# Nanobody changes against a Fido domain-containing protein

The target is a Fido domain-containing protein from Bacteria candidate phyla.

Target sequence: MQFITVDEVKRVAFVLAQKQLVGDEPIPSFESRYAGKLENCLAQSAVTYAKRSLYPTLIDKASIIFYLMIKNHPFLNGNKRIAVTSLMLLMYKNNHWLKVDPRNFYEFAVWIASSPAKLQKEVVEAIKSFIKIHLIKRT

Starting nanobody, numbered sequentially along the chain: QVQLVESGGGLVQPGGSLRLSCAASRSIFYDSIVGWYRQAPGKERESVASHDSRGGTDYADSVKGRFTISRDNAKNTVYLQMNSLKPEDTAVYYCTTFDLRSGTLSWGQGTQVTVSS

Here is the predicted structure of the unmutated complex.
């Protein structure tokens, strides 16, 4: 299982999200982000509880990372777009892809961003379902 | 893809009531998260009320005690009963469903609610 790093988010996911800004509000530089927030989002996928991984599978890890990158706002702007490109990069590194209409994918990110924090478990479950349904192997 | 159609919006005086309805084009409420969201001009879309697949409900603090979400699975309809309306409740209201089995999110087109004296 391949993980996603802060450097890979910077070099690939963030750059892809910036390029997709034609007609949208620009994303400020990577260095303008809130210090430590991205690192914390990525670290949560490795958390253990009672000596067990809280997020044991790729889909579990991907789901909590995607949720936290949207909800915890590690960047000044573009958190939904960067979360989408980061999730795609994580799947790509693990020989997978998400077959989904980009518009539907972004609207899903909007739904997550607008969701109540109290429903984190339910929303993370929705993300797992979304990934499972759209997941394909790369050739 | 499920289509969602909101109705019941309109102009109402402060302290008034409205009941929003959201009709789904087919049954998707089994194993689904349903909700009402709103967006005022110049603001981010926000959750108002939600109803999870297990029957639990949640409300934004600003509407708790005034708004009630419910659903009628036989009619494929989700409701938002809005009481004691305030000017700050003015927004476009959207219903949503997320079907946990199909991984499909659906949004309605929205219905305008205006609370003005």
């Amino acid at each position: 299982m391949q993980f996603i790093t802060v450097d890979e988010v910077k070099r690939v996911a963030f750059v892809l999200a910036q390029k997709q800004l034609v007609g949208d509000e620009p994303i400020p530089s990577f260095e303008s982000r809130y210090a430590g927030k991205l690192e914390n989002c990525l670290a949560q996928s490795a958390v253990t509880y009672a000596k067990r991984s809280l997020y044991p599978t790729l889909i579990d890890k991907a789901s909590i990372i995607f949720y936290l990158m949207i909800k915890n706002h590690p960047f000044l702007n573009g958190n939904k777009r960067i979360a989408v490109t980061s999730l795609m990069l994580l799947m790509y590194k693990n020989n997978h892809w998400l077959k989904v209409d980009p518009r539907n994918f972004y609207e899903f990110a909007v739904w997550i961003a607008s969701s109540p924090a109290k429903l984190q478990k339910e929303v993370v479950e929705a993300i797992k379902s979304f990934i499972k349904i759209h997941l394909i192997k790369r050739t | 893809q499920v289509q969602l159609v909101e109705s019941g919006g309109g102009l109402v005086q402060p302290g008034g009531s409205l009941r929003l309805s959201c009709a789904a084009s087919r049954s998707i409420f089994y194993d689904s998260i349903v909700g009402w969201y709103r967006q005022a001009p110049g603001k981010e879309r926000e959750s108002v009320a939600s109803h999870d697949s297990r029957g639990g409900t949640d409300y934004a603090d600003s509407v708790k005690g005034r708004f009630t979400i419910s659903r009628d699975n036989a009619k494929n309809t989700v409701y938002l009963q809005m009481n004691s309306l305030k000017p700050e409740d003015t927004a476009v209201y959207y219903c949503t469903t997320f079907d946990l089995r199909s991984g499909t999110l659906s949004w309605g087109q929205g219905t305008q609610v205006t609370v003005s004296s």

All structures and binding effects here are computed, not measured.

## F98I and R101I

Statement: F98I with R101I would impair recognition of the target. True?

Result: True, recognition is predicted to suffer. The pair removes an aromatic ring and a positive charge from the binder's CDR3 loop. Neither the start nor this variant docks reliably, so contacts cannot explain the decline.

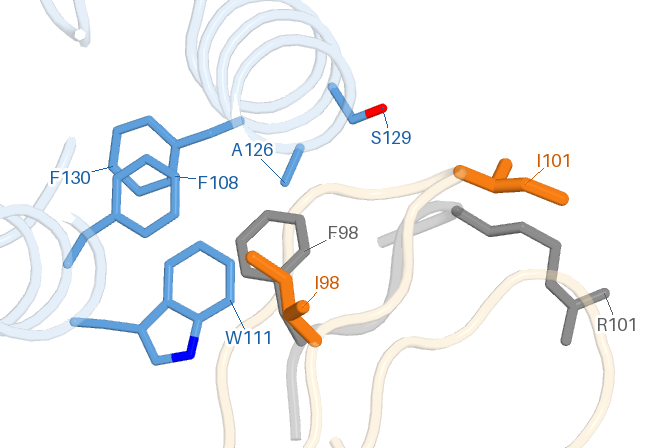
F98I and R101I with target F108, W111 and A126; old side chains are gray, new ones orange and target residues blue. Each close-up shows one of several predicted models, with close polar atoms joined by dashes; the discussion ignores those that don't recur across predictions.

## F98W and R101S

How would you describe the predicted impact of F98W with R101S on binding?

Result: Negative, most likely. The same CDR3 positions receive a larger ring and a small polar group. The binder's placement remains uncertain, leaving the cause unknown.

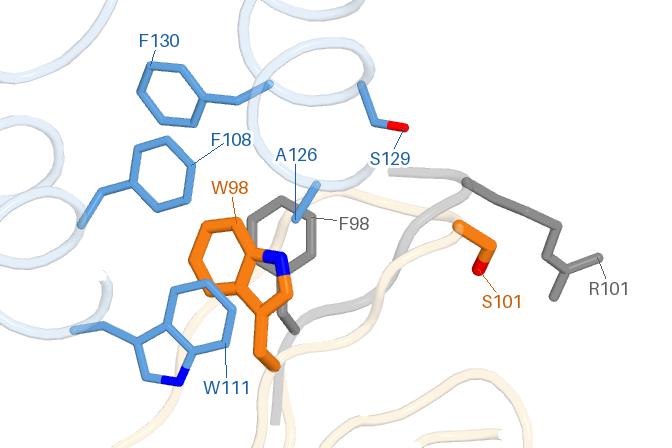
F98W and R101S with target F108, W111 and A126.

## L100Y and G103Q

Could you say whether L100Y with G103Q is favourable for binding?

Result: No, it is predicted to be unfavourable. CDR3 gains a phenol ring and trades a flexible glycine for glutamine. With no dependable pose, neither change can be singled out.

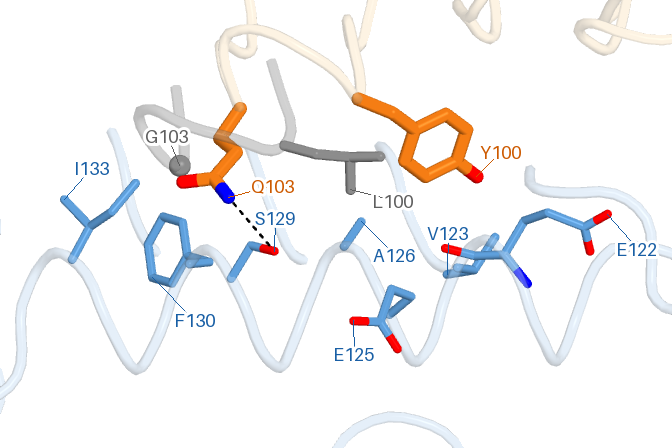
L100Y and G103Q with target E122, A126, F130 and I133.

## L105I

If we introduced L105I, should we expect the binder to improve?

Result: No, expect a decline. This CDR3 side chain stays nonpolar but branches closer to the backbone. The model still offers no trustworthy contacts to interpret.

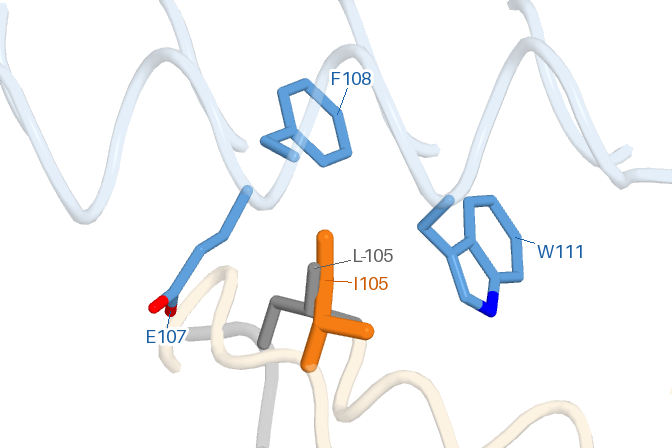
L105I with target E107, F108 and W111.

## T96E

Is the T96E variant a stronger binder than the best design so far?

Result: No, it is predicted to be weaker. A negative charge at the base of CDR3 leaves the docking unresolved, and the starting design stays in place.

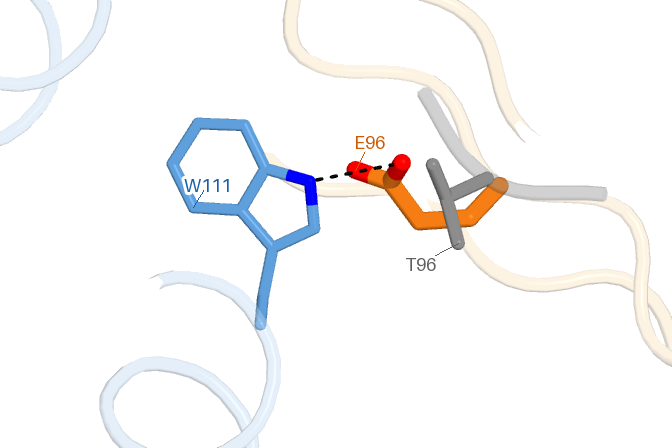
T96E with target W111.

## D99S and L100Y

Is the variant with D99S and L100Y worse at binding than the best design so far?

Result: No, it is predicted to be far better, and both CDR3 changes are kept. A convincing pose now appears. The binder's Y100 rests against target E125 and A126 and hydrogen-bonds to the backbone of E122, while its own backbone bonds to target S129. Binder S99 only grazes S129.

Tyrosine offers both a packing surface and a hydroxyl, and losing aspartate may ease the approach to an acidic helix. Neither change earns sole credit, especially as L100Y fared poorly alongside G103Q.

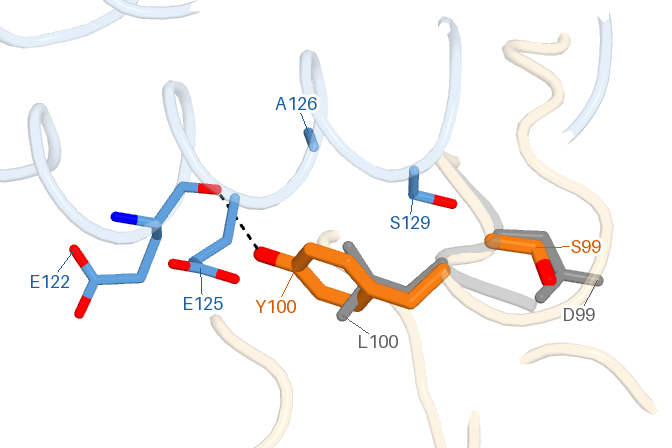
D99S and L100Y with target E122, E125, A126 and S129.

## T96I and L105R

Statement: T96I with L105R would impair recognition of the target. True?

Result: True, and the predicted loss is large. Before these CDR3 changes, binder L105 lies against target F108 and W111, while T96 just brushes W111. Afterwards there is no reliable pose. Arginine may be a poor substitute for leucine against those rings, though T96I could also contribute.

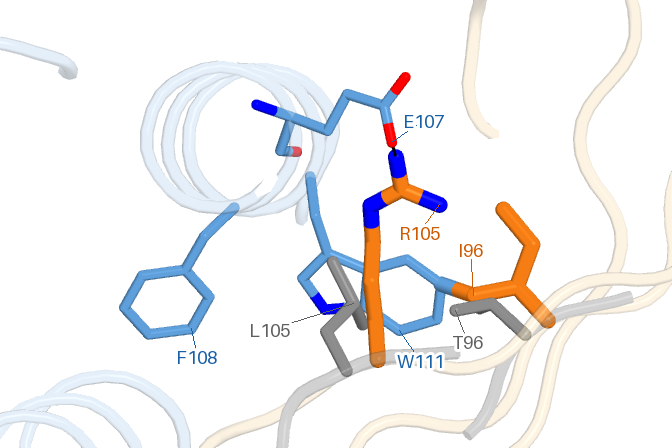
T96I and L105R with target E107, F108 and W111.

## D52Y

How would you describe the predicted impact of D52Y on binding?

Result: Strongly negative, most likely. Binder D52, in CDR2, sits near target E122, where the two negative charges should repel. Tyrosine removes that charge, yet the pose becomes uncertain, suggesting that its ring is too bulky here.

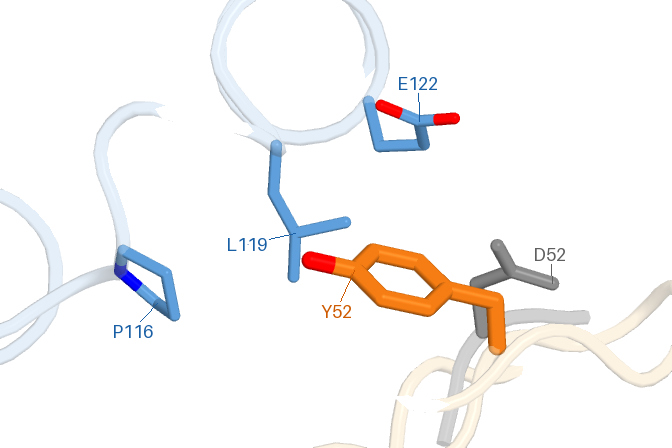
D52Y, laid onto the earlier pose, with target P116, L119 and E122.

## L105K

Could you say whether L105K is a favourable change for binding?

Result: No, it is predicted to be very unfavourable. This CDR3 change alone is enough to lose the defined pose. Leucine's shape and nonpolar surface probably suit target F108 and W111, whereas lysine's charge is costly to shield from water.

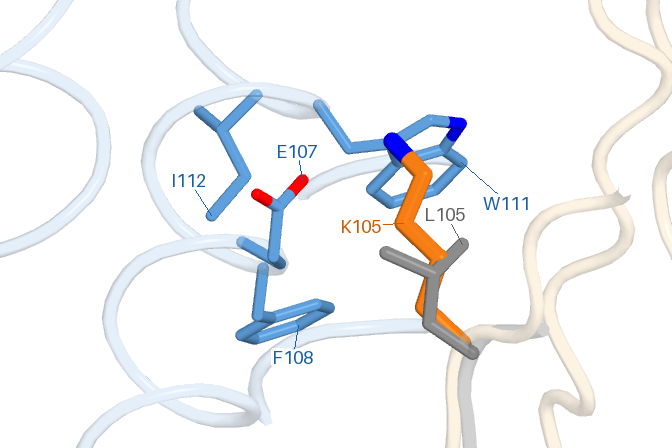
L105K, laid onto the earlier pose, with target E107, F108, W111 and I112.

## D52T

If we introduced D52T, should we expect the binder to improve?

Result: Yes, improvement is expected, and the change is carried forward. The like-charge pairing with target E122 gives way to T52 nestling against L119 and E122. Elsewhere, binder D58 gains contact with target L119, while binder L105 loses contact with F108. Threonine plausibly relieves the repulsion without tyrosine's bulk.

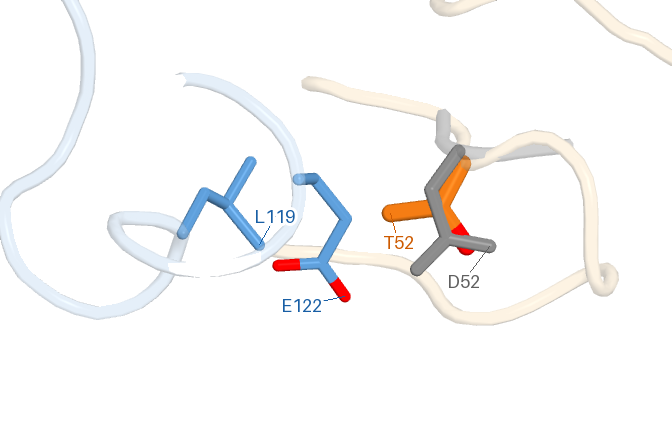
D52T with target L119 and E122.

## I33L and G103A

Is the variant with I33L and G103A a stronger binder than the best design so far?

Result: Yes, it is predicted to be stronger, and both changes stay. In CDR3, G103 only skims target S129, F130, I133 and H134, whereas A103 sits against F130 and I133. In CDR1, L33 keeps isoleucine's contact with target W111 but not with E122. Binder T52, D58 and F98 also lose packing against target L119, P116 and S129, respectively.

Alanine's methyl group may fill a small hydrophobic gap, but this round cannot separate the two changes.

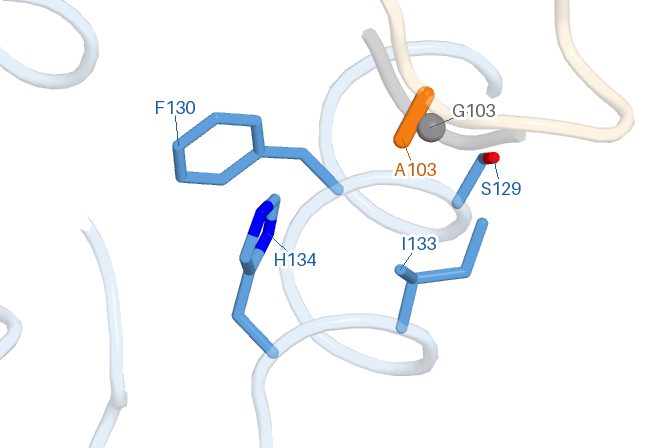
G103A with target S129, F130, I133 and H134.

## R101I and S102T

Is the variant with R101I and S102T worse at binding than the best design so far?

Result: No, it is predicted to be about equivalent, and it is not adopted. Both CDR3 positions make only glancing contact with target I133, before and after. They probably lie too far toward the edge of the interface to matter much.

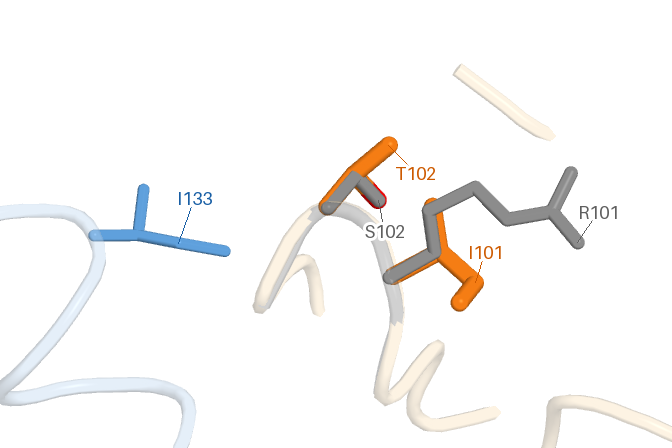
R101I and S102T with target I133.

## T52I and F98Y

Statement: T52I with F98Y would impair recognition of the target. True?

Result: True, weaker recognition is predicted, so neither is kept. In CDR3, Y98 retains phenylalanine's packing on target F108, W111 and A126, adding hydrogen bonds to S129 and the backbones of A126 and F130. In CDR2, position 52 shifts its contact from target E122 to L119.

Binder D58 loses target L119, while binder L33 and Y100 gain packing on E122 and S129, respectively. These contacts alone do not explain the decline.

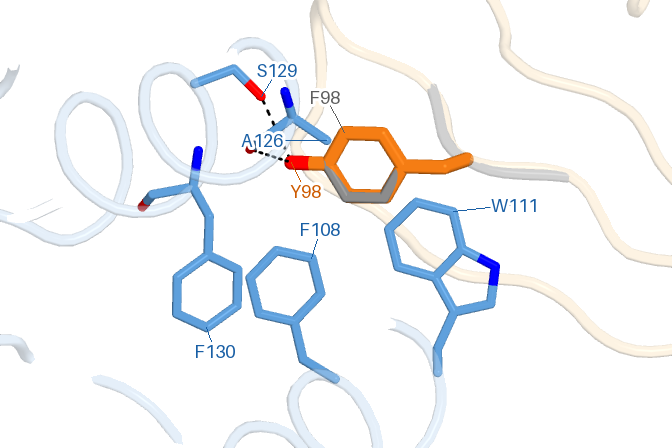
F98Y with target F108, W111, A126, S129 and F130.

## Y100K

How would you describe the predicted impact of Y100K on binding?

Result: Strongly negative, most likely. The CDR3 tyrosine's packing on target E125 and A126 disappears, along with the hydrogen bonds to E122 and S129. Lysine makes only faint contact with target E125, S129 and I133. Even beside glutamates, a positive charge apparently cannot replace the ring and its hydroxyl.

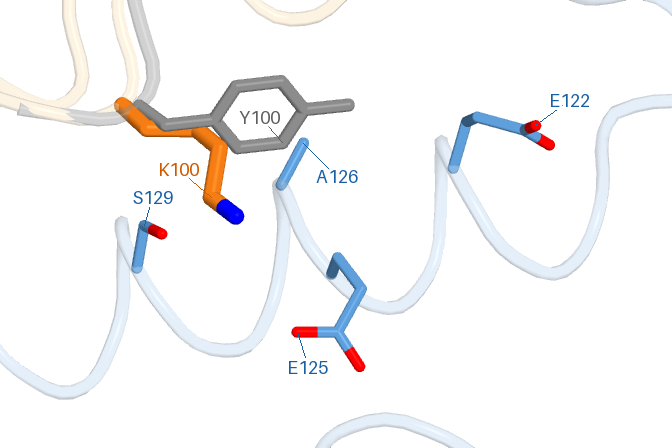
Y100K with target E122, E125, A126 and S129.

## F98Y

Could you say whether F98Y alone is a favourable change for binding?

Result: It is predicted to be roughly neutral, so CDR3 keeps F98. Tyrosine again preserves the packing on target F108, W111 and A126 and adds hydrogen bonds to A126, S129 and F130. These may only repay the cost of taking its hydroxyl out of water. The result points to T52I as the likely liability in the earlier pair.

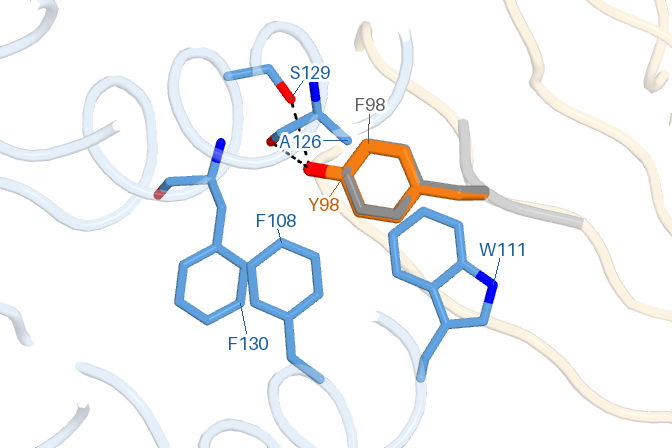
F98Y with target F108, W111, A126, S129 and F130.

## S50D and L105N

If we introduced S50D with L105N, should we expect the binder to improve?

Result: No, expect a steep decline. Beforehand, S50 in CDR2 lightly touches target P116 and L119, and L105 in CDR3 leans on target E107 and W111. The variant has no dependable pose. A charge beside nonpolar residues and an amide replacing leucine could each hurt, and their shares are unknown.

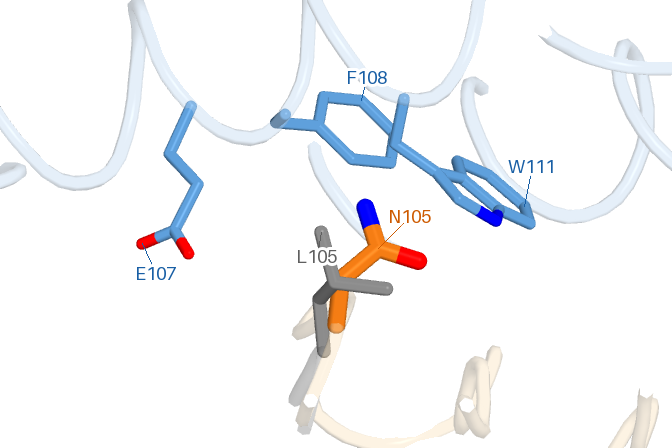
L105N, laid onto the earlier pose, with target E107, F108 and W111.

## What this target wants from a binder

The best design overall carries I33L, D52T, D99S, L100Y and G103A. It has a confidently modelled interface and is predicted to bind far better than the start.

Final sequence: QVQLVESGGGLVQPGGSLRLSCAASRSIFYDSLVGWYRQAPGKERESVASHTSRGGTDYADSVKGRFTISRDNAKNTVYLQMNSLKPEDTAVYYCTTFSYRSATLSWGQGTQVTVSS

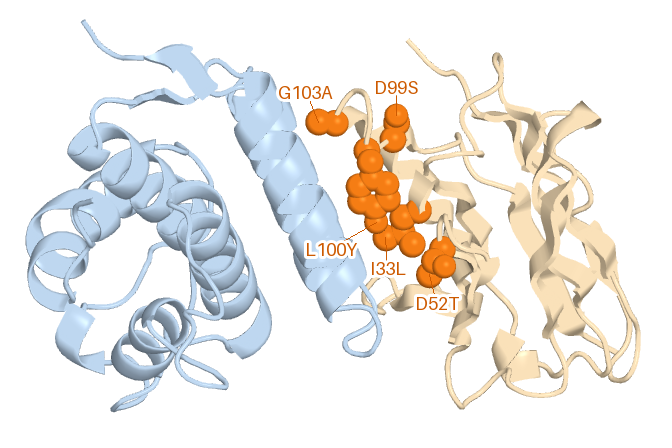
The final complex, with the target pale blue, the binder pale orange and changed side chains as orange spheres.

The predictions favour nonpolar side chains around target W111, which meets binder L33, F98, L105 and framework W107. Position 98 suits phenylalanine or tyrosine, reaching target F108 and A126 too. At 105, every replacement for leucine, alone or paired, fares worse.

Along the target helix from E122 to I133, they favour tyrosine at binder position 100 for packing and hydrogen bonds, accompanied by S99, and a small alanine at 103 against target F130 and I133. Binder position 52 suits a small, neutral threonine beside target E122, while 101 and 102 appear tolerant.

Binder Y37, S47 and D58 add contacts along target S114 to L119. Framework K64 lies near the like-charged target K118, a possible weakness left untested.

The predictions argue against a negative charge or a bulky ring at binder position 52, lysine at 100, and charged or polar side chains at 105. Extra hydrogen bonds alone do not guarantee better predicted binding.